Target, the ribosome silencing factor of Acholeplasma: MQLLQQTIEILEKINAQDITVYEFLEKSPFYDYFVVATVNERASQSAVGYFNETLKSSIKQVEGKGQTGWLLIDLGDIVVHLFGEKDREFYGFDKRFMELKKKI

Starting binder, a nanobody (VHH): EVQLVESGGGLVQPGRSLTLSCAASGFDVSLYITGWYRQAPGKQRELVAAIFRGRTYYIDSVRGRFTISRDNAKNSIYLQMNSLRPEDTALYYCARPLFQGLLPVDYVYWGQGTQVTVSS

Computed backbone of the complex, before any changes:
Amino acid sequence: MQLLQQTIEILEKINAQDITVYEFLEKSPFYDYFVVATVNERASQSAVGYFNETLKSSIKQVEGKGQTGWLLIDLGDIVVHLFGEKDREFYGFDKRFMELKKKI
Amino acid sequence: EVQLVESGGGLVQPGRSLTLSCAASGFDVSLYITGWYRQAPGKQRELVAAIFRGRTYYIDSVRGRFTISRDNAKNSIYLQMNSLRPEDTALYYCARPLFQGLLPVDYVYWGQGTQVTVSS
């Protein structure tokens, strides 16, 4: 739970919007949470740096760096998905995982 | 270019075994959740087994009979299928998601599939 709170705090610091947590419980053996948020281009470009400041040892992989549509930061038990507004709608995570939404 | 090539399917009698192989290129299998899906005639594709970072997943109907494994040196994944049943008859696909950490079926790379038919 501490990692989840730290993740949300980092996303708030970069002004990510619509931060939504999906909890997988026993539905995925590979991770516990997706944290999905909408970012503008500036936030997307800076996000990895902010995660490196406090969570560097937790970062397993980053994909989409330098792209503004979909940035993935793998923290192991938590996978962070940062989308541009149109890309978030296009990939449809919010509809796909609606039943897993965690109250924050 | 991401490619996945399945092999090892065939026609077998119930109770027998088969090993499916998936040769991957264009990515490192150790970095992605990878796995096997199957599609029986008239049914939707379903995840059968998956592997990542030493963790494995199986649907209930194959747990204890099927074993997924990975050989990083050969960049390949395998499905050992024991005690095969007629209901295991399907086209089996090796798959990997579009990005690391994803499991959703809508955003995966697929191979061509290898047919497994279990009948007396």

The site combined a target loop bearing Pro29, Phe30 and Tyr31, strands presenting Trp70 and Leu72 alongside acidic Glu63 and Asp74, and the helical residues Tyr91, Phe93, Arg96 and Phe97. Numbering is sequential along each chain and follows no antibody scheme. All structures and effects were computed, and none was measured experimentally.

The mutant Ile33His/Arg53Lys scored below the starting nanobody, which remained the working design. Ile33 in CDR1 had rested against target Phe30 and Tyr31, and Arg53 in CDR2 had paired with target Asp74. The mutant could not be placed reliably, so what became of these contacts was unknown.

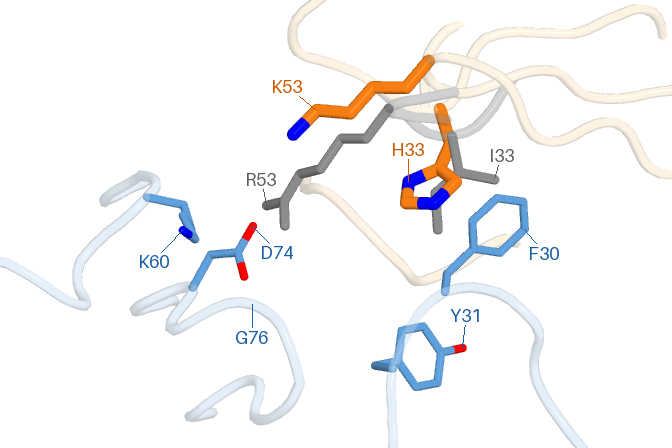
Ile33His/Arg53Lys near target Phe30, Tyr31 and Asp74, with old side chains gray, new ones orange and target residues blue. Only one of the repeated predictions is pictured each time, with dashes for its possible hydrogen bonds; the text goes by what most predictions agree on, which may be fewer bonds.

Phe52Leu/Arg55Lys improved predicted binding and became the working design. Both CDR2 positions still lay against target Phe30, although Lys55 lacked the arginine's hydrogen bond to the target Pro29 backbone. The benefit may have arisen elsewhere: binder Tyr32 gained packing against target Gln61, and CDR3 rearranged its contacts.

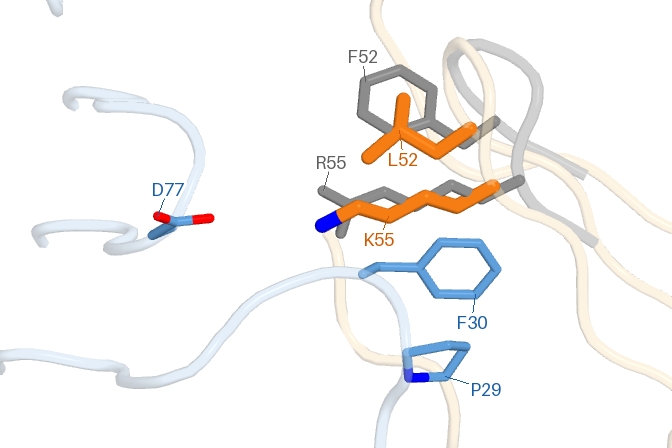
Phe52Leu/Arg55Lys beside target Pro29, Phe30 and Asp77.

Phe99Pro/Leu102Ile, in CDR3, reduced predicted binding. Phe99 had touched target Trp70, Tyr91 and Phe93, and proline lost Tyr91. Ile102 left target Phe30 and only grazed Phe97. Proline's small ring probably covered the aromatic cluster less well.

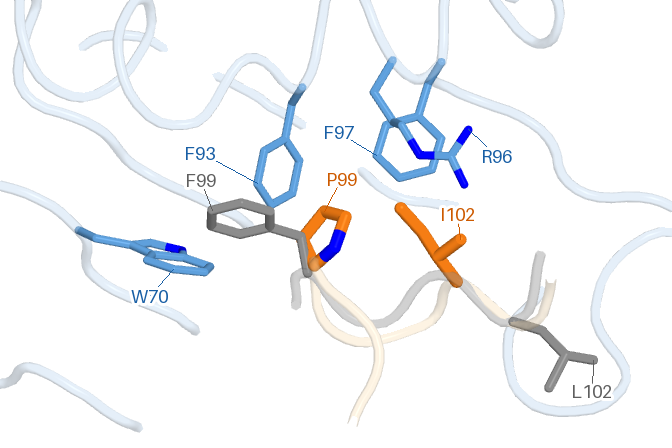
Phe99Pro/Leu102Ile near target Trp70, Phe93 and Phe97, with the old binder laid onto the new pose.

Arg53Asp/Gln100Phe was computed to be strongly unfavorable. Both original residues had engaged target Asp74, Arg53 through a salt bridge and Gln100 in CDR3 through a hydrogen bond. No dependable structure emerged, but a like charge and a nonpolar ring would be poor partners for that carboxylate.

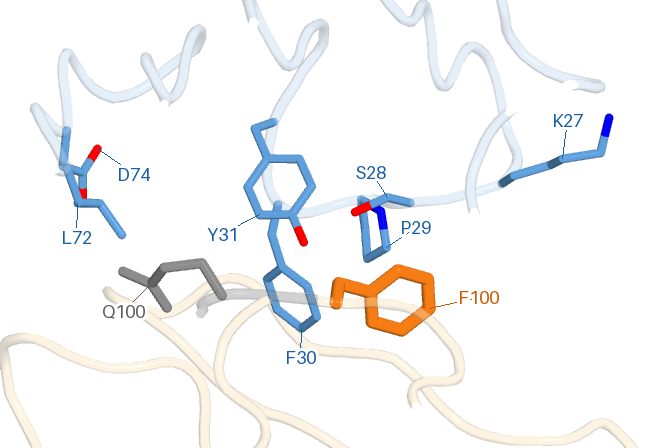
Gln100Phe near target Tyr31, Leu72 and Asp74, with the mutant laid onto the earlier pose.

Gln100Leu/Pro104Glu underperformed the working design in silico. Leu100 traded hydrogen bonds to target Tyr31 and Asp74, and contact with Leu72, for packing against Phe24 and Phe34. Glu104 formed a salt bridge with target Arg96, where proline had packed. The new interactions apparently did not repay those lost.

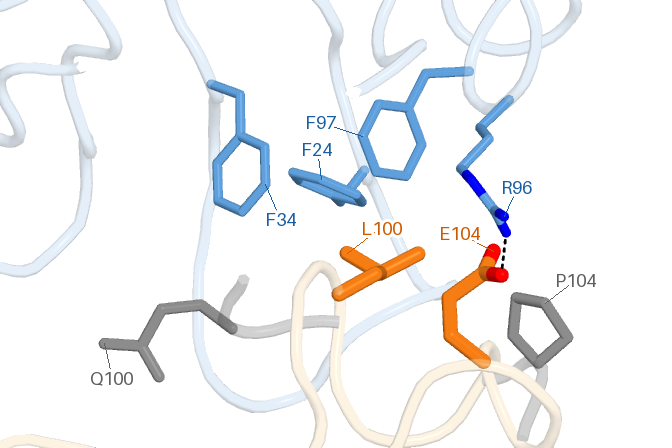
Gln100Leu/Pro104Glu near target Phe24, Phe34 and Arg96, with the old binder laid onto the new pose.

Thr56Leu/Phe99Ile was predicted to bind more weakly. Position 56 in CDR2 made little contact in either form. Ile99 kept only target Trp70 from the aromatic cluster, and binder Tyr32 lost its hold on target Gln61. A short, branched side chain seemed unable to match the reach of a phenyl ring.

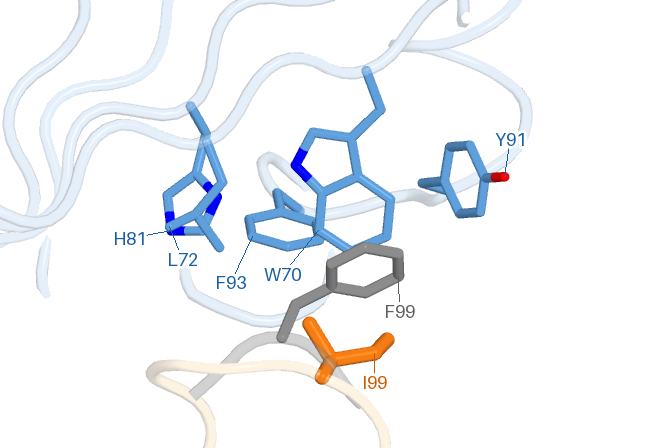
Phe99Ile among target Trp70, Tyr91 and Phe93.

Ile33Val/Leu52Ile scored far below the working design. Ile33 and Leu52 had both pressed against target Phe30, and Ile33 also against Tyr31. These conservative edits shortened one side chain and moved the branch point of the other, suggesting a demand for exact shape, though no reliable model was obtained to confirm it.

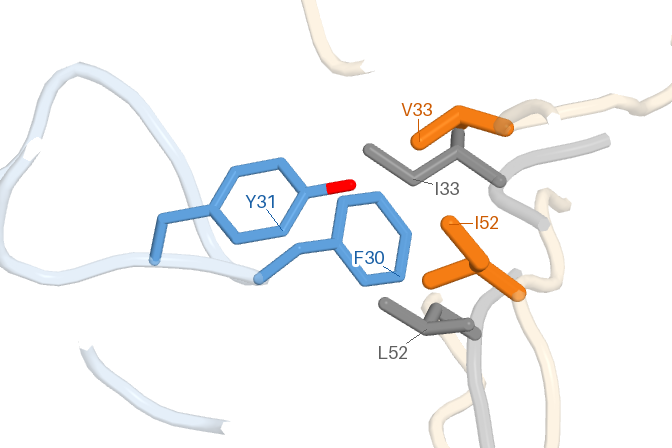
Ile33Val/Leu52Ile beside target Phe30 and Tyr31.

With Arg53Gln/Pro104Trp, predicted binding was reduced. The edits removed the charge that had paired with target Asp74 and put a bulky indole where proline had met target Arg96. Either could have been responsible, and the mutant's placement was uncertain.

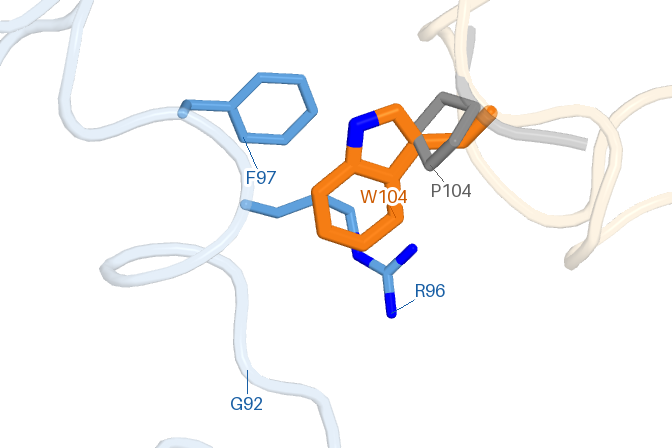
Pro104Trp near target Arg96 and Phe97, with the mutant laid onto the earlier pose.

Leu102Ile/Leu103Phe was predicted to bind much more tightly and was carried forward. Ile102 preserved the contact with target Phe30. Whereas Leu103 had merely brushed target Phe97, Phe103 packed against both Arg96 and Phe97, and binder Phe99 gained packing against target His81. A phenyl ring offers a broad face to aromatic and arginine side chains alike, making Phe103 the likelier contributor, although it was not tested alone.

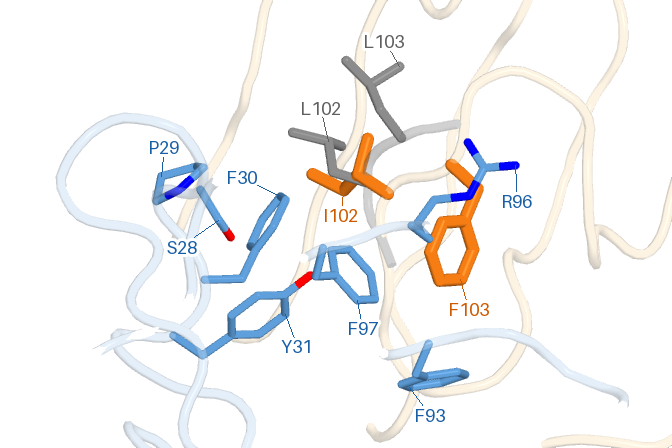
Leu102Ile/Leu103Phe with target Phe30, Arg96 and Phe97.

Ile51Leu/Ile102Asn scored far below this new working design. Position 51 in CDR2 remained peripheral, while Asn102 abandoned target Phe30. Binder Phe99 lost packing against target His81 and Tyr91, and binder Arg96 lost its salt bridge to target Glu63. A polar amide was probably a poor substitute for hydrocarbon beside an aromatic ring.

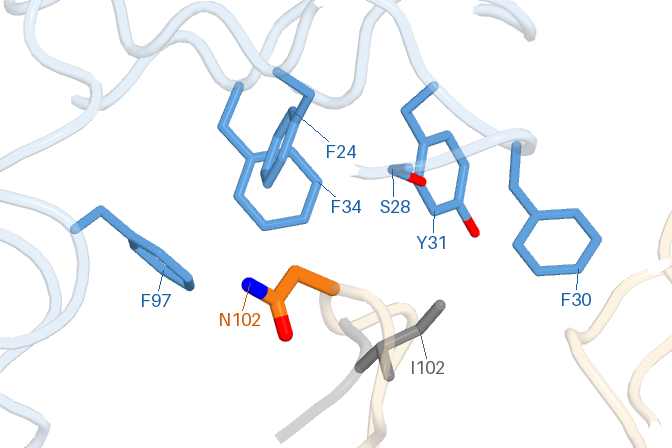
Ile102Asn near target Phe24, Phe30 and Phe97.

Tyr32Lys/Phe99Pro greatly reduced predicted binding. Lys32 in CDR1 retained target Gln61 and formed a salt bridge with Glu63. Pro99, however, kept only target Trp70, giving up His81, Phe83, Tyr91 and Phe93. The main-chain hydrogen bond to target His81 also vanished, plausibly because proline constrains the backbone and lacks an amide hydrogen.

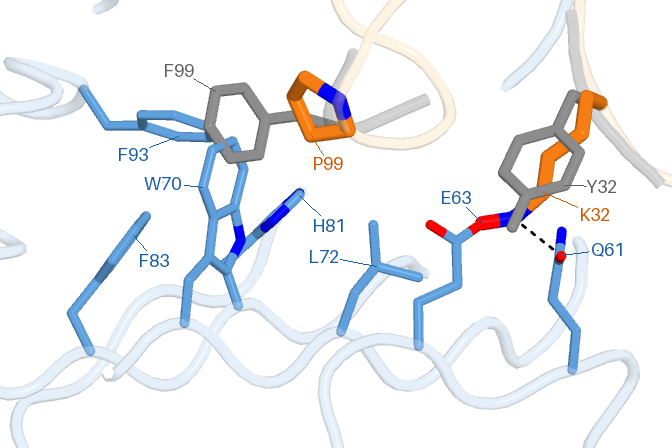
Tyr32Lys/Phe99Pro with target Gln61, Glu63, Trp70 and His81.

Phe99Pro/Gln100Asn underperformed by a wide margin in silico. Pro99 left the aromatic cluster for target Leu72, while Asn100 lay against target Phe93, without glutamine's hydrogen bonds to Tyr31 and Asp74. This stretch of CDR3 appeared to have lost its register on the target.

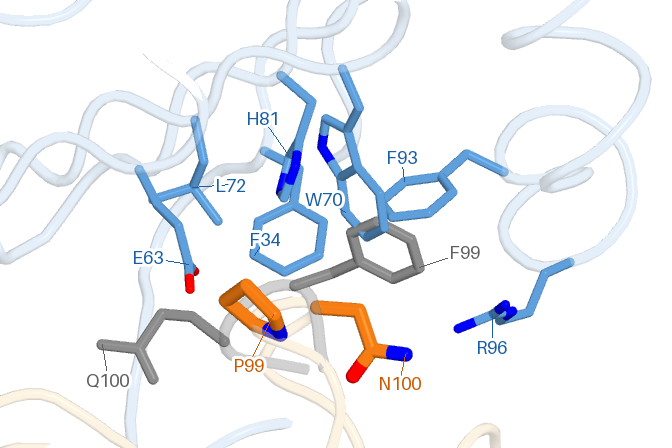
Phe99Pro/Gln100Asn near target Trp70, Leu72 and Phe93.

Pro97Gln/Gln100Asn was predicted to bind far more weakly. Position 97 in CDR3 made no persistent contact before or after. Gln100 had packed against target Leu72 and Val79 besides making its hydrogen bonds, whereas Asn100, one methylene shorter, only skimmed Leu72. Lost reach was a plausible cause, though removing proline may also have loosened the loop.

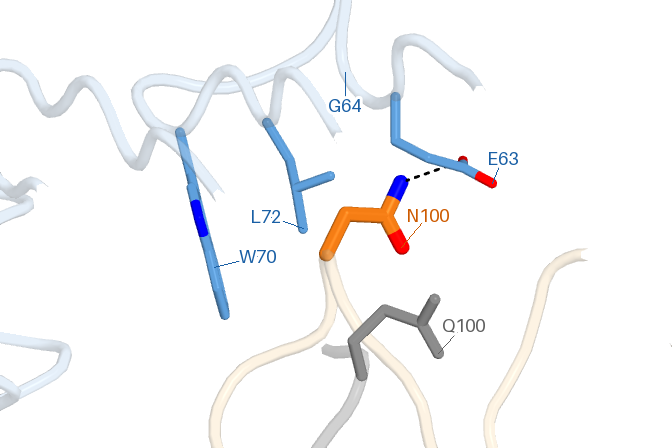
Gln100Asn near target Glu63, Trp70 and Leu72, with the old binder laid onto the new pose.

Tyr57Glu/Phe99Pro was computed to be highly unfavorable. In CDR2, Glu57 kept target Pro29 but lost Phe30. Pro99 met only target Phe34, and binder Gln100 lost its hydrogen bonds. Removing both aromatic rings probably weakened separate parts of the interface at once.

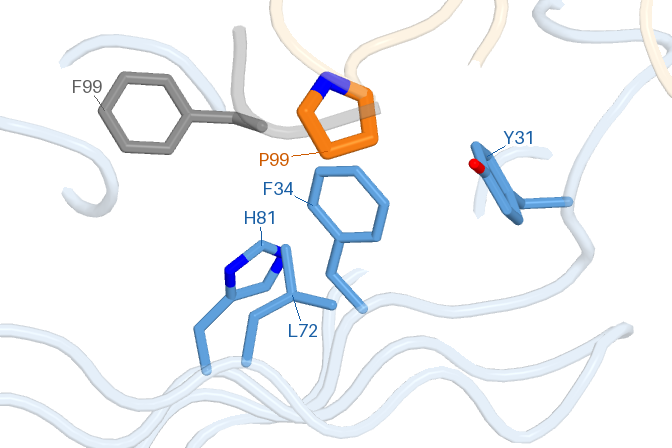
Phe99Pro near target Phe34, Leu72 and His81, with the old binder laid onto the new pose.

Tyr57Glu/Pro97Gln scored far below the working design. Glu57 still touched target Pro29 and Phe30, and Gln97 had no lasting partner, so local contacts did not explain the result. The nanobody shifted as a whole, however, parting binder Arg96 from target Glu63 and costing Phe99 its packing against target His81.

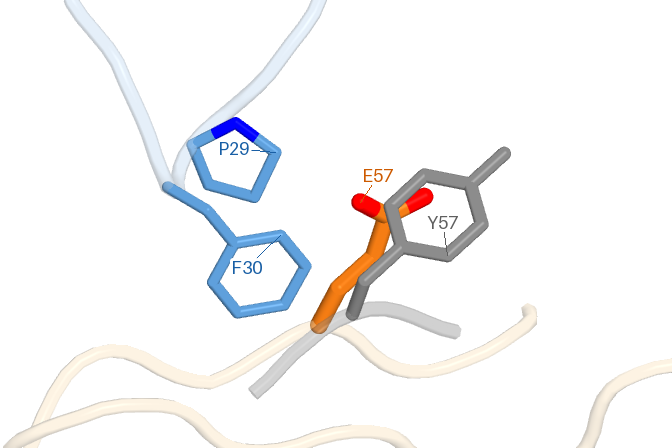
Tyr57Glu beside target Pro29 and Phe30.

Leu31Asn/Gln100Asn sharply reduced predicted binding. In CDR1, Asn31 stayed against target Gln61 but lost the main-chain hydrogen bond to it. Asn100 made only glancing contacts with target Tyr31, Phe34 and Leu72, again suggesting that the shorter amide could not replace glutamine.

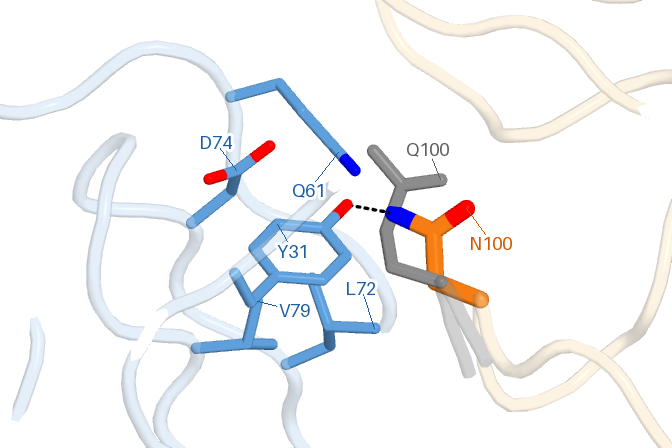
Gln100Asn near target Tyr31, Leu72, Asp74 and Val79.

Leu52His/Gly101Ser outperformed the working design in silico and was adopted. His52 kept target Phe30 and added packing and a hydrogen bond with Tyr31, consistent with a ring that is both flat and polar. Ser101 settled against target Phe34 and Phe97, whereas glycine had made little contact. Binder Gln100 now bonded to target Tyr31 through its side chain instead of its backbone and released Leu72 and Asp74, so those contacts were evidently dispensable here. The contributions of the two edits could not be separated.

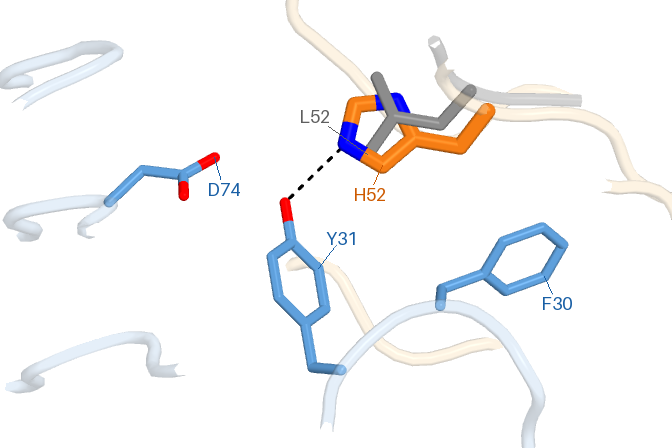
Leu52His with target Phe30, Tyr31 and Asp74.

This mutant was the best design overall, differing from the start by Phe52His/Arg55Lys/Gly101Ser/Leu102Ile/Leu103Phe. It scored far above the starting nanobody, and its interface was predicted with confidence.

Final design: EVQLVESGGGLVQPGRSLTLSCAASGFDVSLYITGWYRQAPGKQRELVAAIHRGKTYYIDSVRGRFTISRDNAKNSIYLQMNSLRPEDTALYYCARPLFQSIFPVDYVYWGQGTQVTVSS

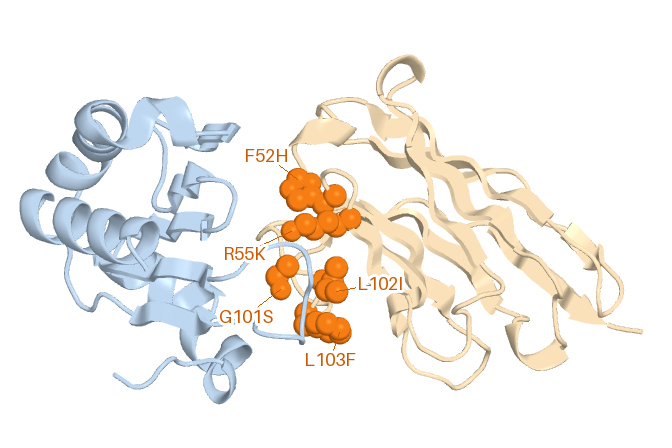
The final complex, with the target pale blue, the binder pale orange and side chains that differ from the start as orange spheres.

The predictions favored a binder that covered the target's aromatic surfaces closely. In CDR3, this meant Phe99 in the cluster around target Trp70, His81 and Tyr91, a nonpolar residue at 102 against target Phe30, and an aromatic ring at 103 near target Arg96 and Phe97, although that packing was not among the final model's contacts. Glutamine was preferred at 100, and serine was accommodated at 101. Around target Pro29 to Tyr31, the favored binder residues were Ile33, Tyr57 and a histidine at 52 able both to pack and to hydrogen-bond. Binder Arg53 and Arg96 supplied positive charges for target Asp74 and Glu63.

Because edits came in pairs, the features to avoid were less certain. Mutants scored lower whenever they carried proline or isoleucine at 99, a shorter or nonpolar side chain at 100, asparagine at 102, an acid at 57, or a replacement for Ile33, Arg53, Pro97 or Pro104. New salt bridges did not rescue predicted binding when CDR3 lost its established packing.